# Antibody Fv variants against a NuiA-like protein

The target is the sugar-non-specific nuclease inhibitor NuiA-like protein from Polyangiaceae.

Target sequence: MLGQKLEPLMQSIEEAAAGLLFPSESDFPIEAYRFGPEEPSPEVLVHARGLPLDTPVEQTTVASFFEGVVEGDDDTAGRFRALVDLLERELSDLRVYRVGKVDIEAFVLGRHPSGVWLGVTTKLVET

Starting Fv, with heavy (H:) and light (L:) chains each numbered sequentially: VH: EVQLVQSGAEVKKPGESLKISCKGSGYDFDYNEIGWVRQMPGKGLEWMGLIYLADGETEYSPSFQGQVTISADKSITTAYLQWSSLKASDTAMYYCARPDKEAETGFASWGQGTLVTVSS VL: DIVMTQTPLSSPVTLGQPASISCRSSQSLQGALGYNYLSWLQQRPGQPPRLLIYEASNRYSGVPDRFSGSGAGTDFTLKISRVEAEDVGVYYCMQDLYDVNTFGGGTKVEIK

Predicted structure:
Amino acid sequence: MLGQKLEPLMQSIEEAAAGLLFPSESDFPIEAYRFGPEEPSPEVLVHARGLPLDTPVEQTTVASFFEGVVEGDDDTAGRFRALVDLLERELSDLRVYRVGKVDIEAFVLGRHPSGVWLGVTTKLVET
Amino acid sequence: EVQLVQSGAEVKKPGESLKISCKGSGYDFDYNEIGWVRQMPGKGLEWMGLIYLADGETEYSPSFQGQVTISADKSITTAYLQWSSLKASDTAMYYCARPDKEAETGFASWGQGTLVTVSS
Amino acid sequence: DIVMTQTPLSSPVTLGQPASISCRSSQSLQGALGYNYLSWLQQRPGQPPRLLIYEASNRYSGVPDRFSGSGAGTDFTLKISRVEAEDVGVYYCMQDLYDVNTFGGGTKVEIK
């Protein structure tokens, strides 16, 4: 893929994620998300989300986060693979942050060549 | 803050090659987006294309595709605009410009311009 | 390419009076998250362009508050509430929605 400007990439991510639900104890939509120019970290995310400073944040990999949804021959698995391929192709330094406990906000963020961090977000319920 | 410093004015003859430069300073050297803009004498602004310094990817306006080459040297935070064979119609002012952290999609910073004069 | 049409081409204005410049795009400049990818630039005589407004309505830091931007979608306006001598120059709108940017044709503001 030739390099995309910020908005065309956001549109592509939104289209790739449209109608996908990330499975957990409750399934939630995957949504395009623009974080901004500051490098994400547990502290930055907690601050940006207006959460208590002691909010637990877990970092994991893209491969681990999407492992259960990218396997198989069904259309949904194919769409998850396409979303992950798009993110990996267009963004560098991809990271996954899981913010909170039980009711978790997940952030999949990478750096666009312009320096802006973006990707997708979803919610999880895990008891 | 970001400053863009362009190479000096050029006087050339048709058929000659030329490479002009735009050096960035005062920001994240790994992640620059540098656009090039032409302004012909007495005319408006024309977007020519851009390069991302992070990965070297380029985009060109259809009007300039194949007419110029945009390149960069990331190690010295410099973008280039070059012609293999100048024409008299290339006589113009050439600007480089980029967004910044506030205006992530606008042209927040501009170089001083490089005047290119092509005449026989 | 997205065509940007500016009106008027020339705006002679009495010092201290308002000026209004219109920019119309051939298609909506509103992105997936609702941002309008429209900038206003000022070019004073003999100078490089200078950013005034980004994302249709946000005044760039250091720009006087007599400049304001409004509009969405395909119709955008730059207003100068009280024109000063230093505001003489050419004003451009620019779209940055997709891979190719385009400029409007420019509006010359001058003191009559």

All structures and binding effects described here are computed, not measured.

## Variant 1

Replacing E with A at position H:104, in CDR-H3, gives a variant predicted to bind far more tightly, and it becomes the reference. The glutamate forms a salt bridge with target R34 and rests against P37 and V116, whereas alanine only grazes target L6, S114 and V116. Elsewhere, H:E33 gains a salt bridge to target K5, while H:Y31 leaves target G115 and H:Y52 leaves target H112 and P113. A carboxylate may cost more in these partly nonpolar surroundings than its salt bridge repays.

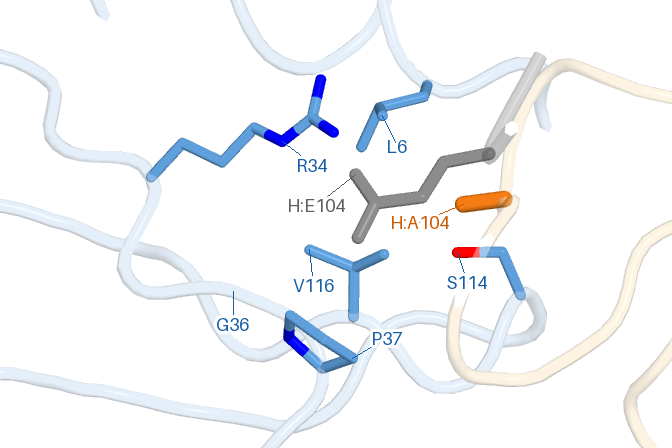
E to A at H:104, with the old side chain gray, the new one orange, and target residues including R34, P37 and V116 blue. Only one of the repeated predictions is pictured each time, with dashes for its possible hydrogen bonds; only those that persist from model to model count as bonds in the text.

## Variant 2

Y to F at position H:52, in CDR-H2, leaves predicted binding about the same. Tyrosine contacts target Q4 and hydrogen-bonds to the K5 backbone. Phenylalanine gives up that bond but lies along target G3, Q4 and K5, suggesting that the hydroxyl is dispensable.

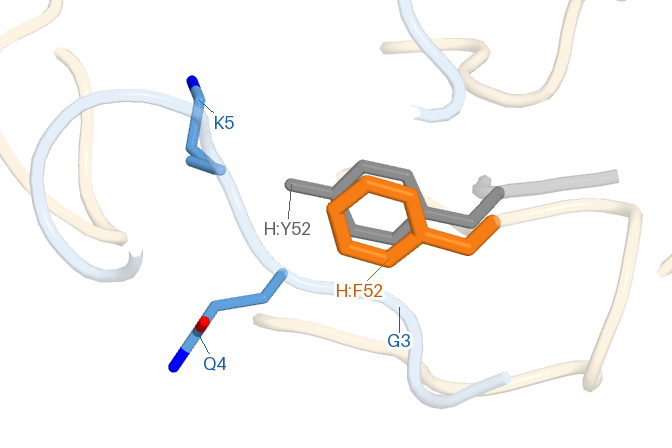
Y to F at H:52, beside target G3, Q4 and K5.

## Variant 3

With A to V at position L:32, in CDR-L1, the Fv is predicted to bind more tightly. The backbone hydrogen bond to target E7 persists, and valine adds contacts with M10, Q11 and E14 on the same helix. Its compact branch probably covers surface that alanine cannot fill. The reference now carries both H:A104 and L:V32.

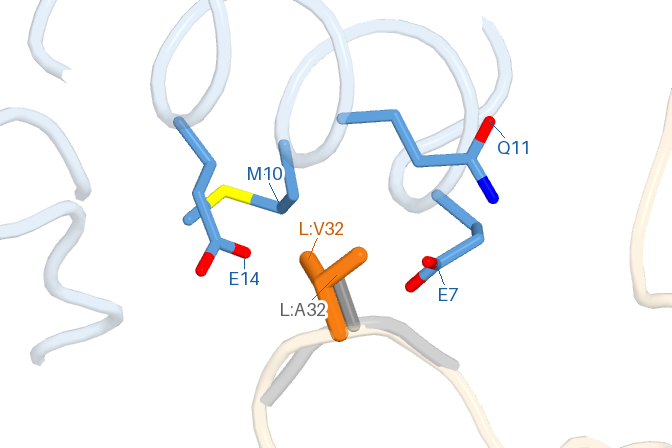
A to V at L:32, with target E7, M10, Q11 and E14.

## Variant 4

The variant with L to G at position L:97, in CDR-L3, is predicted to bind more weakly. Leucine sits against target E7, while glycine hardly reaches the stretch from K5 to P8. The L:D96 salt bridge to target K5 and the L:Y98 contact with target P8 also disappear. Leucine may both cover the nonpolar stem of E7 and steady its own loop.

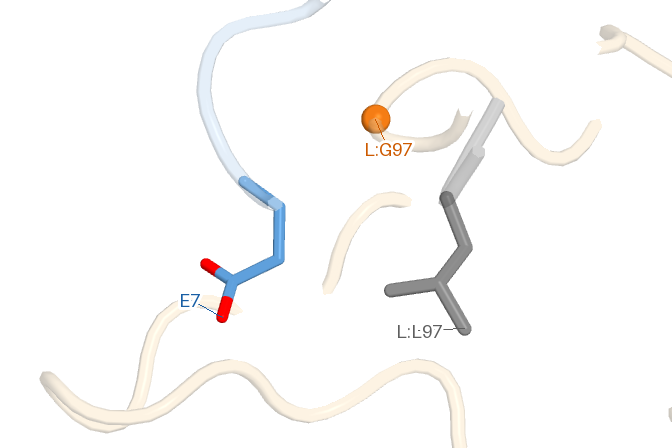
L to G at L:97, next to target E7.

## Variant 5

Y to F at position L:98, in CDR-L3, has little effect on predicted binding. Either ring meets target P8, and the hydrogen bond to target Q11 gives way to simple packing. H:Y31 also picks up target S114 and G115. The ring appears sufficient here, but the reference keeps tyrosine.

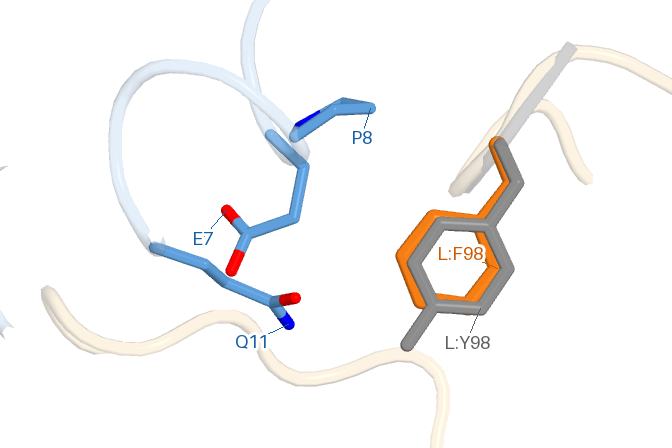
Y to F at L:98, with target E7, P8 and Q11.

## Variant 6

Predicted binding holds steady after N to V at position H:32, in CDR-H1. Asparagine rests on target P113, which valine only brushes, and H:Y31 gains a contact with target S114. The P113 contact may be minor, or its loss may be offset.

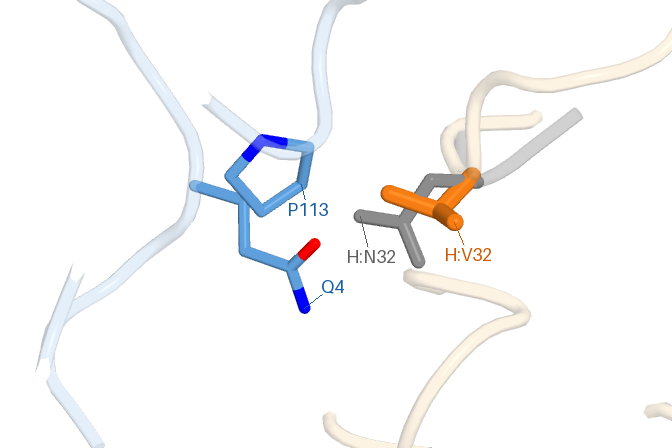
N to V at H:32, near target Q4 and P113.

## Variant 7

After F to E at position H:107, in CDR-H3, the Fv is predicted to bind more weakly. Neither residue makes lasting contact with the target, so direct contacts do not explain the result, although L:D96 loses its salt bridge to target K5. A charge in place of an aromatic ring could disturb the antibody's own packing at the loop base.

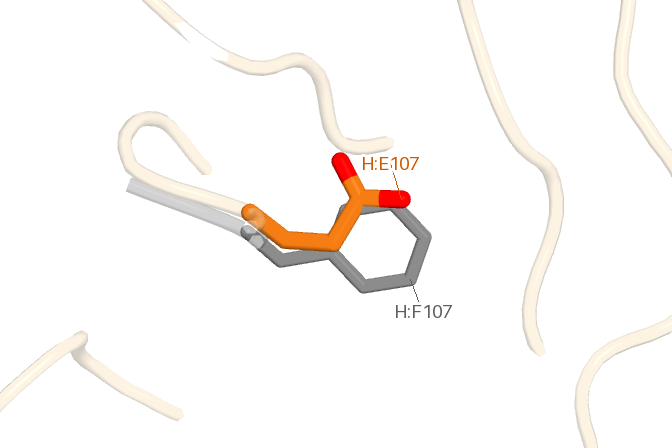
F to E at H:107, with no target residue close enough to draw.

## Variant 8

K to P at position H:101, in CDR-H3, is predicted to bind about as tightly as the reference. Proline keeps lysine's contact with target P37 and adds G115. The positive charge therefore seems unnecessary, and the loop appears to accept a more constrained backbone.

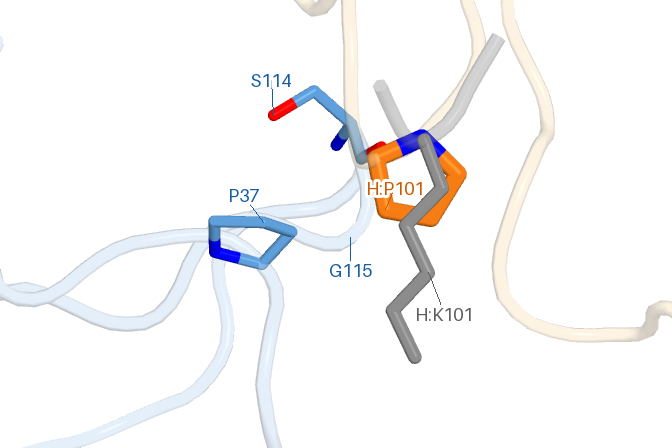
K to P at H:101, with target P37, S114 and G115.

## Variant 9

Weaker binding is predicted for L to A at position L:97. Alanine only skims target E7 and P8, and the binding pose shifts. H:D28 gains a salt bridge to target R111, H:L50 meets target K5, and H:Y52 meets target H112. However, H:E33 loses its salt bridge to target K5, and L:Y98 leaves target P8. A methyl group seems too short to reproduce leucine's fit against E7.

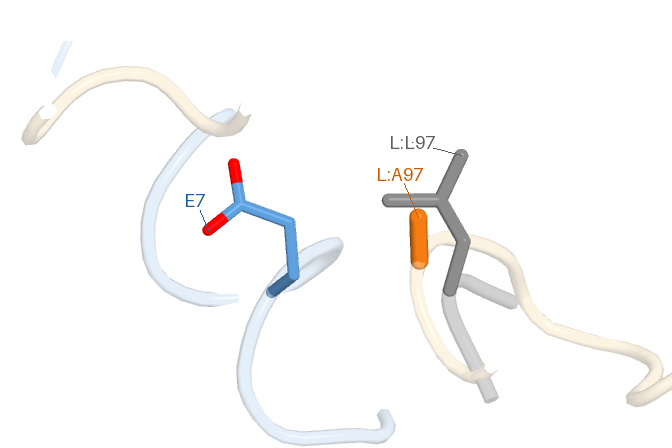
L to A at L:97, beside target E7.

## Variant 10

K to S at position H:101 makes no clear difference to predicted binding. Lysine lies against target P37, while serine makes only glancing contact with P37 and S114. That packing evidently contributes little in the model.

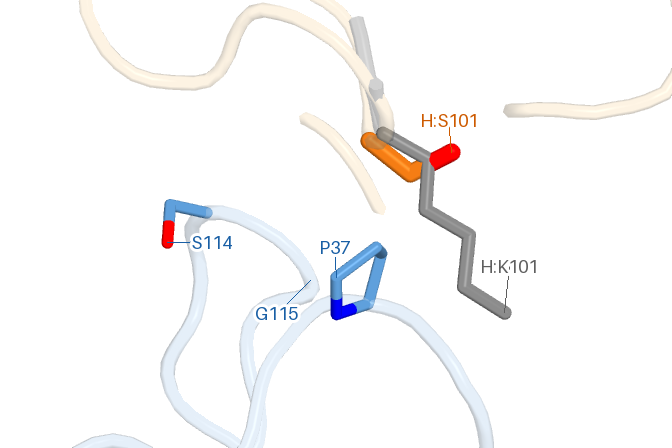
K to S at H:101, near target P37, S114 and G115.

## Variant 11

With L to N at position L:97, the Fv is predicted to bind far more weakly. Leucine's packing against target E7 dwindles to faint contact with E7 and P8. Again H:E33 loses target K5 and L:Y98 loses target P8. New contacts from H:L50 to target K5 and H:E57 to target L2, plus a hydrogen bond from L:Y37 to target R34, do not compensate. Asparagine is close to leucine in size, so nonpolar character probably matters as well as bulk.

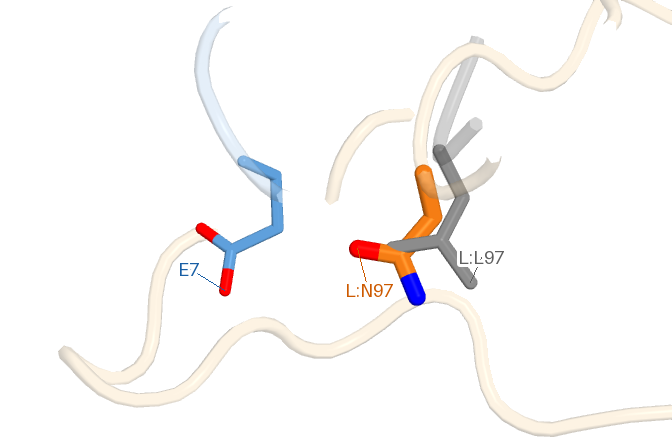
L to N at L:97, with target E7.

## Variant 12

V to Y at position L:32 yields a variant predicted to bind much more weakly. Tyrosine retains the backbone hydrogen bond to target E7 and the contacts with Q11 and E14, but loses M10. Neighboring L:L33 also loses target Y33, while H:Y31 gains target S92 and H:A104 gains target V116. The large ring likely cannot settle against the helix as valine does.

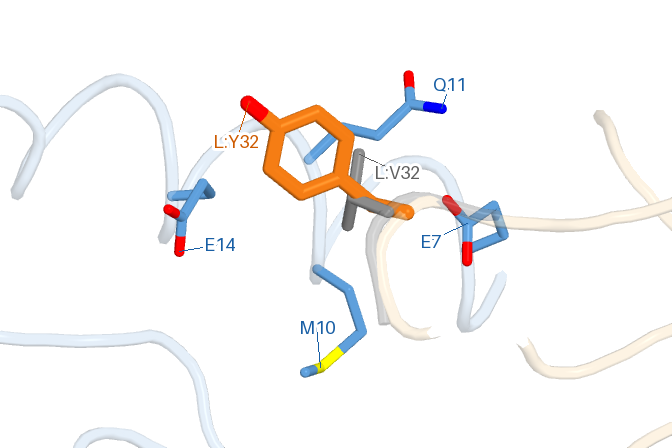
V to Y at L:32, alongside target E7, M10, Q11 and E14.

## Variant 13

The replacement D to I at position H:55, in CDR-H2, leaves predicted binding essentially unchanged. A hydrogen bond to target Q4 is exchanged for packing against the same residue. Tolerance of such different chemistry suggests a permissive position.

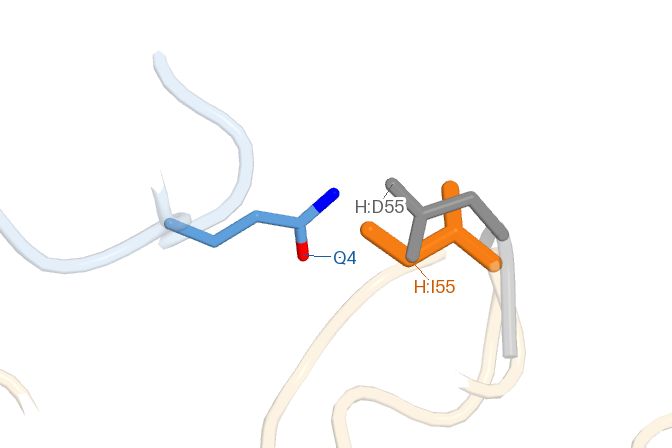
D to I at H:55, next to target Q4.

## Variant 14

For A to Q at position H:104, predicted binding is on a par with the reference. Where alanine has only marginal contacts, glutamine reaches target P37 and V116 and hydrogen-bonds to the backbone of S114 and G115. L:D96 loses its salt bridge to target K5, so that loss need not be costly. Because glutamine resembles the original glutamate in size, the gain in variant 1 more plausibly reflects removing charge than making room.

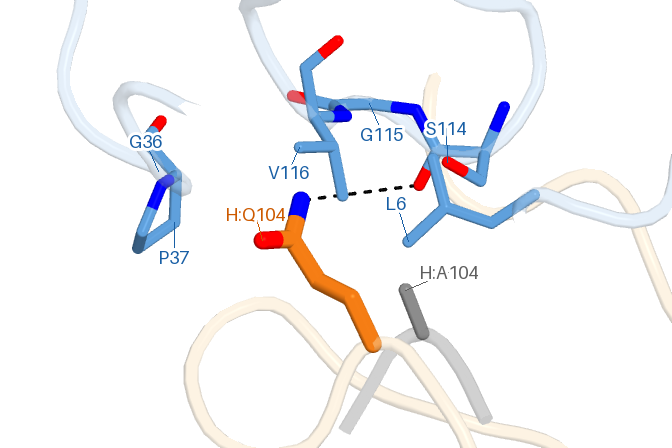
A to Q at H:104, with target residues including P37, S114, G115 and V116.

## Variant 15

D to H at position H:55 is predicted to bind about equally well. The hydrogen bond to target Q4 disappears, and histidine rests against target M1 instead. As with isoleucine, aspartate's bond appears replaceable.

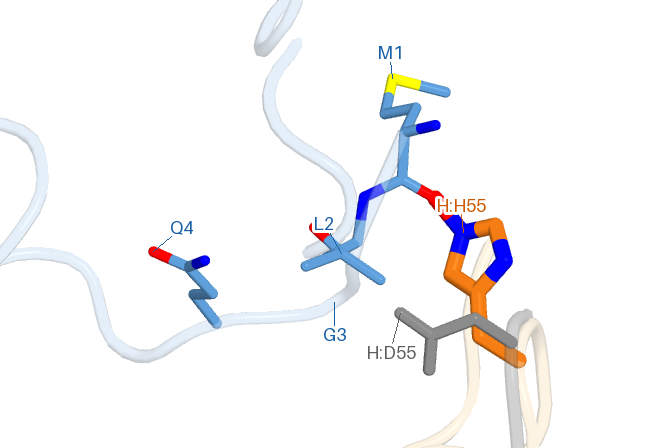
D to H at H:55, beside target M1, L2, G3 and Q4.

## Variant 16

The Fv carrying Y to D at position H:52 is predicted to bind more weakly. Tyrosine's contact with target Q4 gives way to one with target L2. H:E57 also meets target L2, and H:D55 hydrogen-bonds to the target M1 backbone. Since phenylalanine is tolerated, the likely cost is the missing ring, or an added negative charge near H:D55 and H:E57.

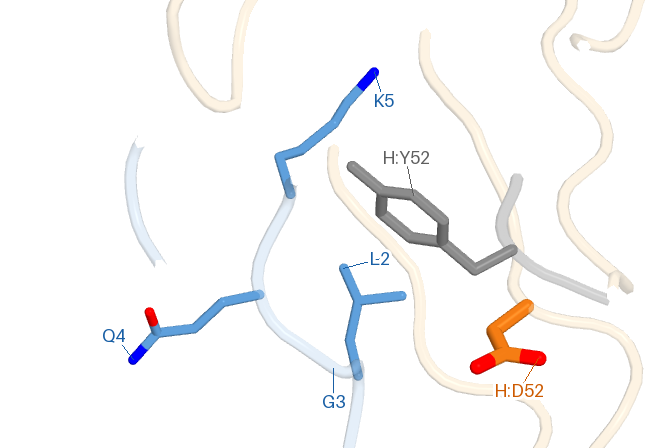
Y to D at H:52, with target L2, G3, Q4 and K5.

## Variant 17

D to N at position L:99, in CDR-L3, scarcely alters predicted binding. Aspartate is at the limit of contact with target K5, and asparagine is similarly loose against G3, Q4 and K5. With no salt bridge to lose, this charge seems optional.

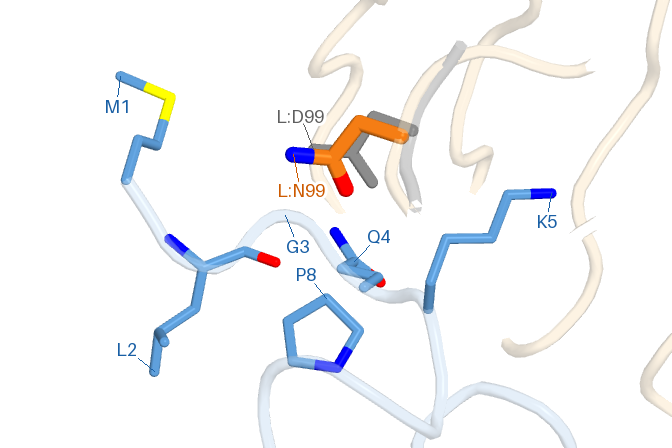
D to N at L:99, near target residues including G3, Q4 and K5.

## Final design

The best design is variant 3, which combines E to A at position H:104 with A to V at position L:32. It is predicted to bind far more tightly than the starting Fv, and its modelled interface carries moderate confidence.

Final sequence: VH: EVQLVQSGAEVKKPGESLKISCKGSGYDFDYNEIGWVRQMPGKGLEWMGLIYLADGETEYSPSFQGQVTISADKSITTAYLQWSSLKASDTAMYYCARPDKEAATGFASWGQGTLVTVSS VL: DIVMTQTPLSSPVTLGQPASISCRSSQSLQGVLGYNYLSWLQQRPGQPPRLLIYEASNRYSGVPDRFSGSGAGTDFTLKISRVEAEDVGVYYCMQDLYDVNTFGGGTKVEIK

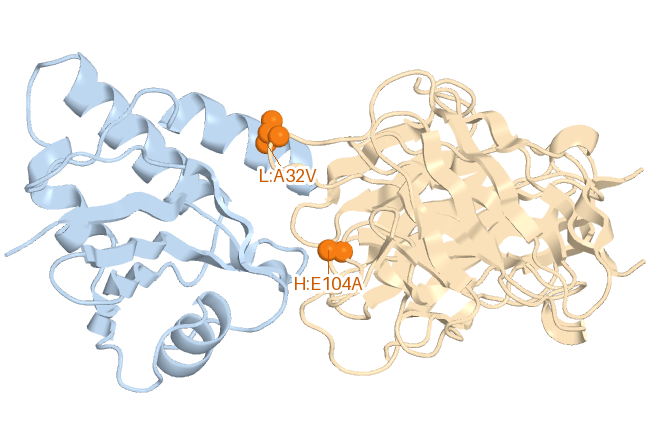
The whole final complex, with the target pale blue, the binder pale orange, and side chains that differ from the start as orange spheres.

## What the target wants from a binder

The predictions favor well-fitted aliphatic side chains against the target helix from E7 to E14. At L:32, valine does better than alanine and much better than tyrosine. At L:97, leucine outperforms glycine, alanine and especially asparagine. Either tyrosine or phenylalanine serves at H:52, beside target Q4, and at L:98, beside target P8. Near target P37 and V116, H:104 favors an uncharged residue such as alanine or glutamine.

The final model also has salt bridges from H:E33 and L:D96 to target K5 and from L:E55 to target R34. L:Y37 hydrogen-bonds to target E7, and L:L33 covers target M10, A32 and Y33. These binder positions are not varied, so their importance is untested. H:32, H:55, H:101 and L:99 accept the replacements tried without a clear gain.

The predictions argue against a small or polar residue at L:97, a bulky ring at L:32, and an acidic side chain at H:52, H:104 or H:107.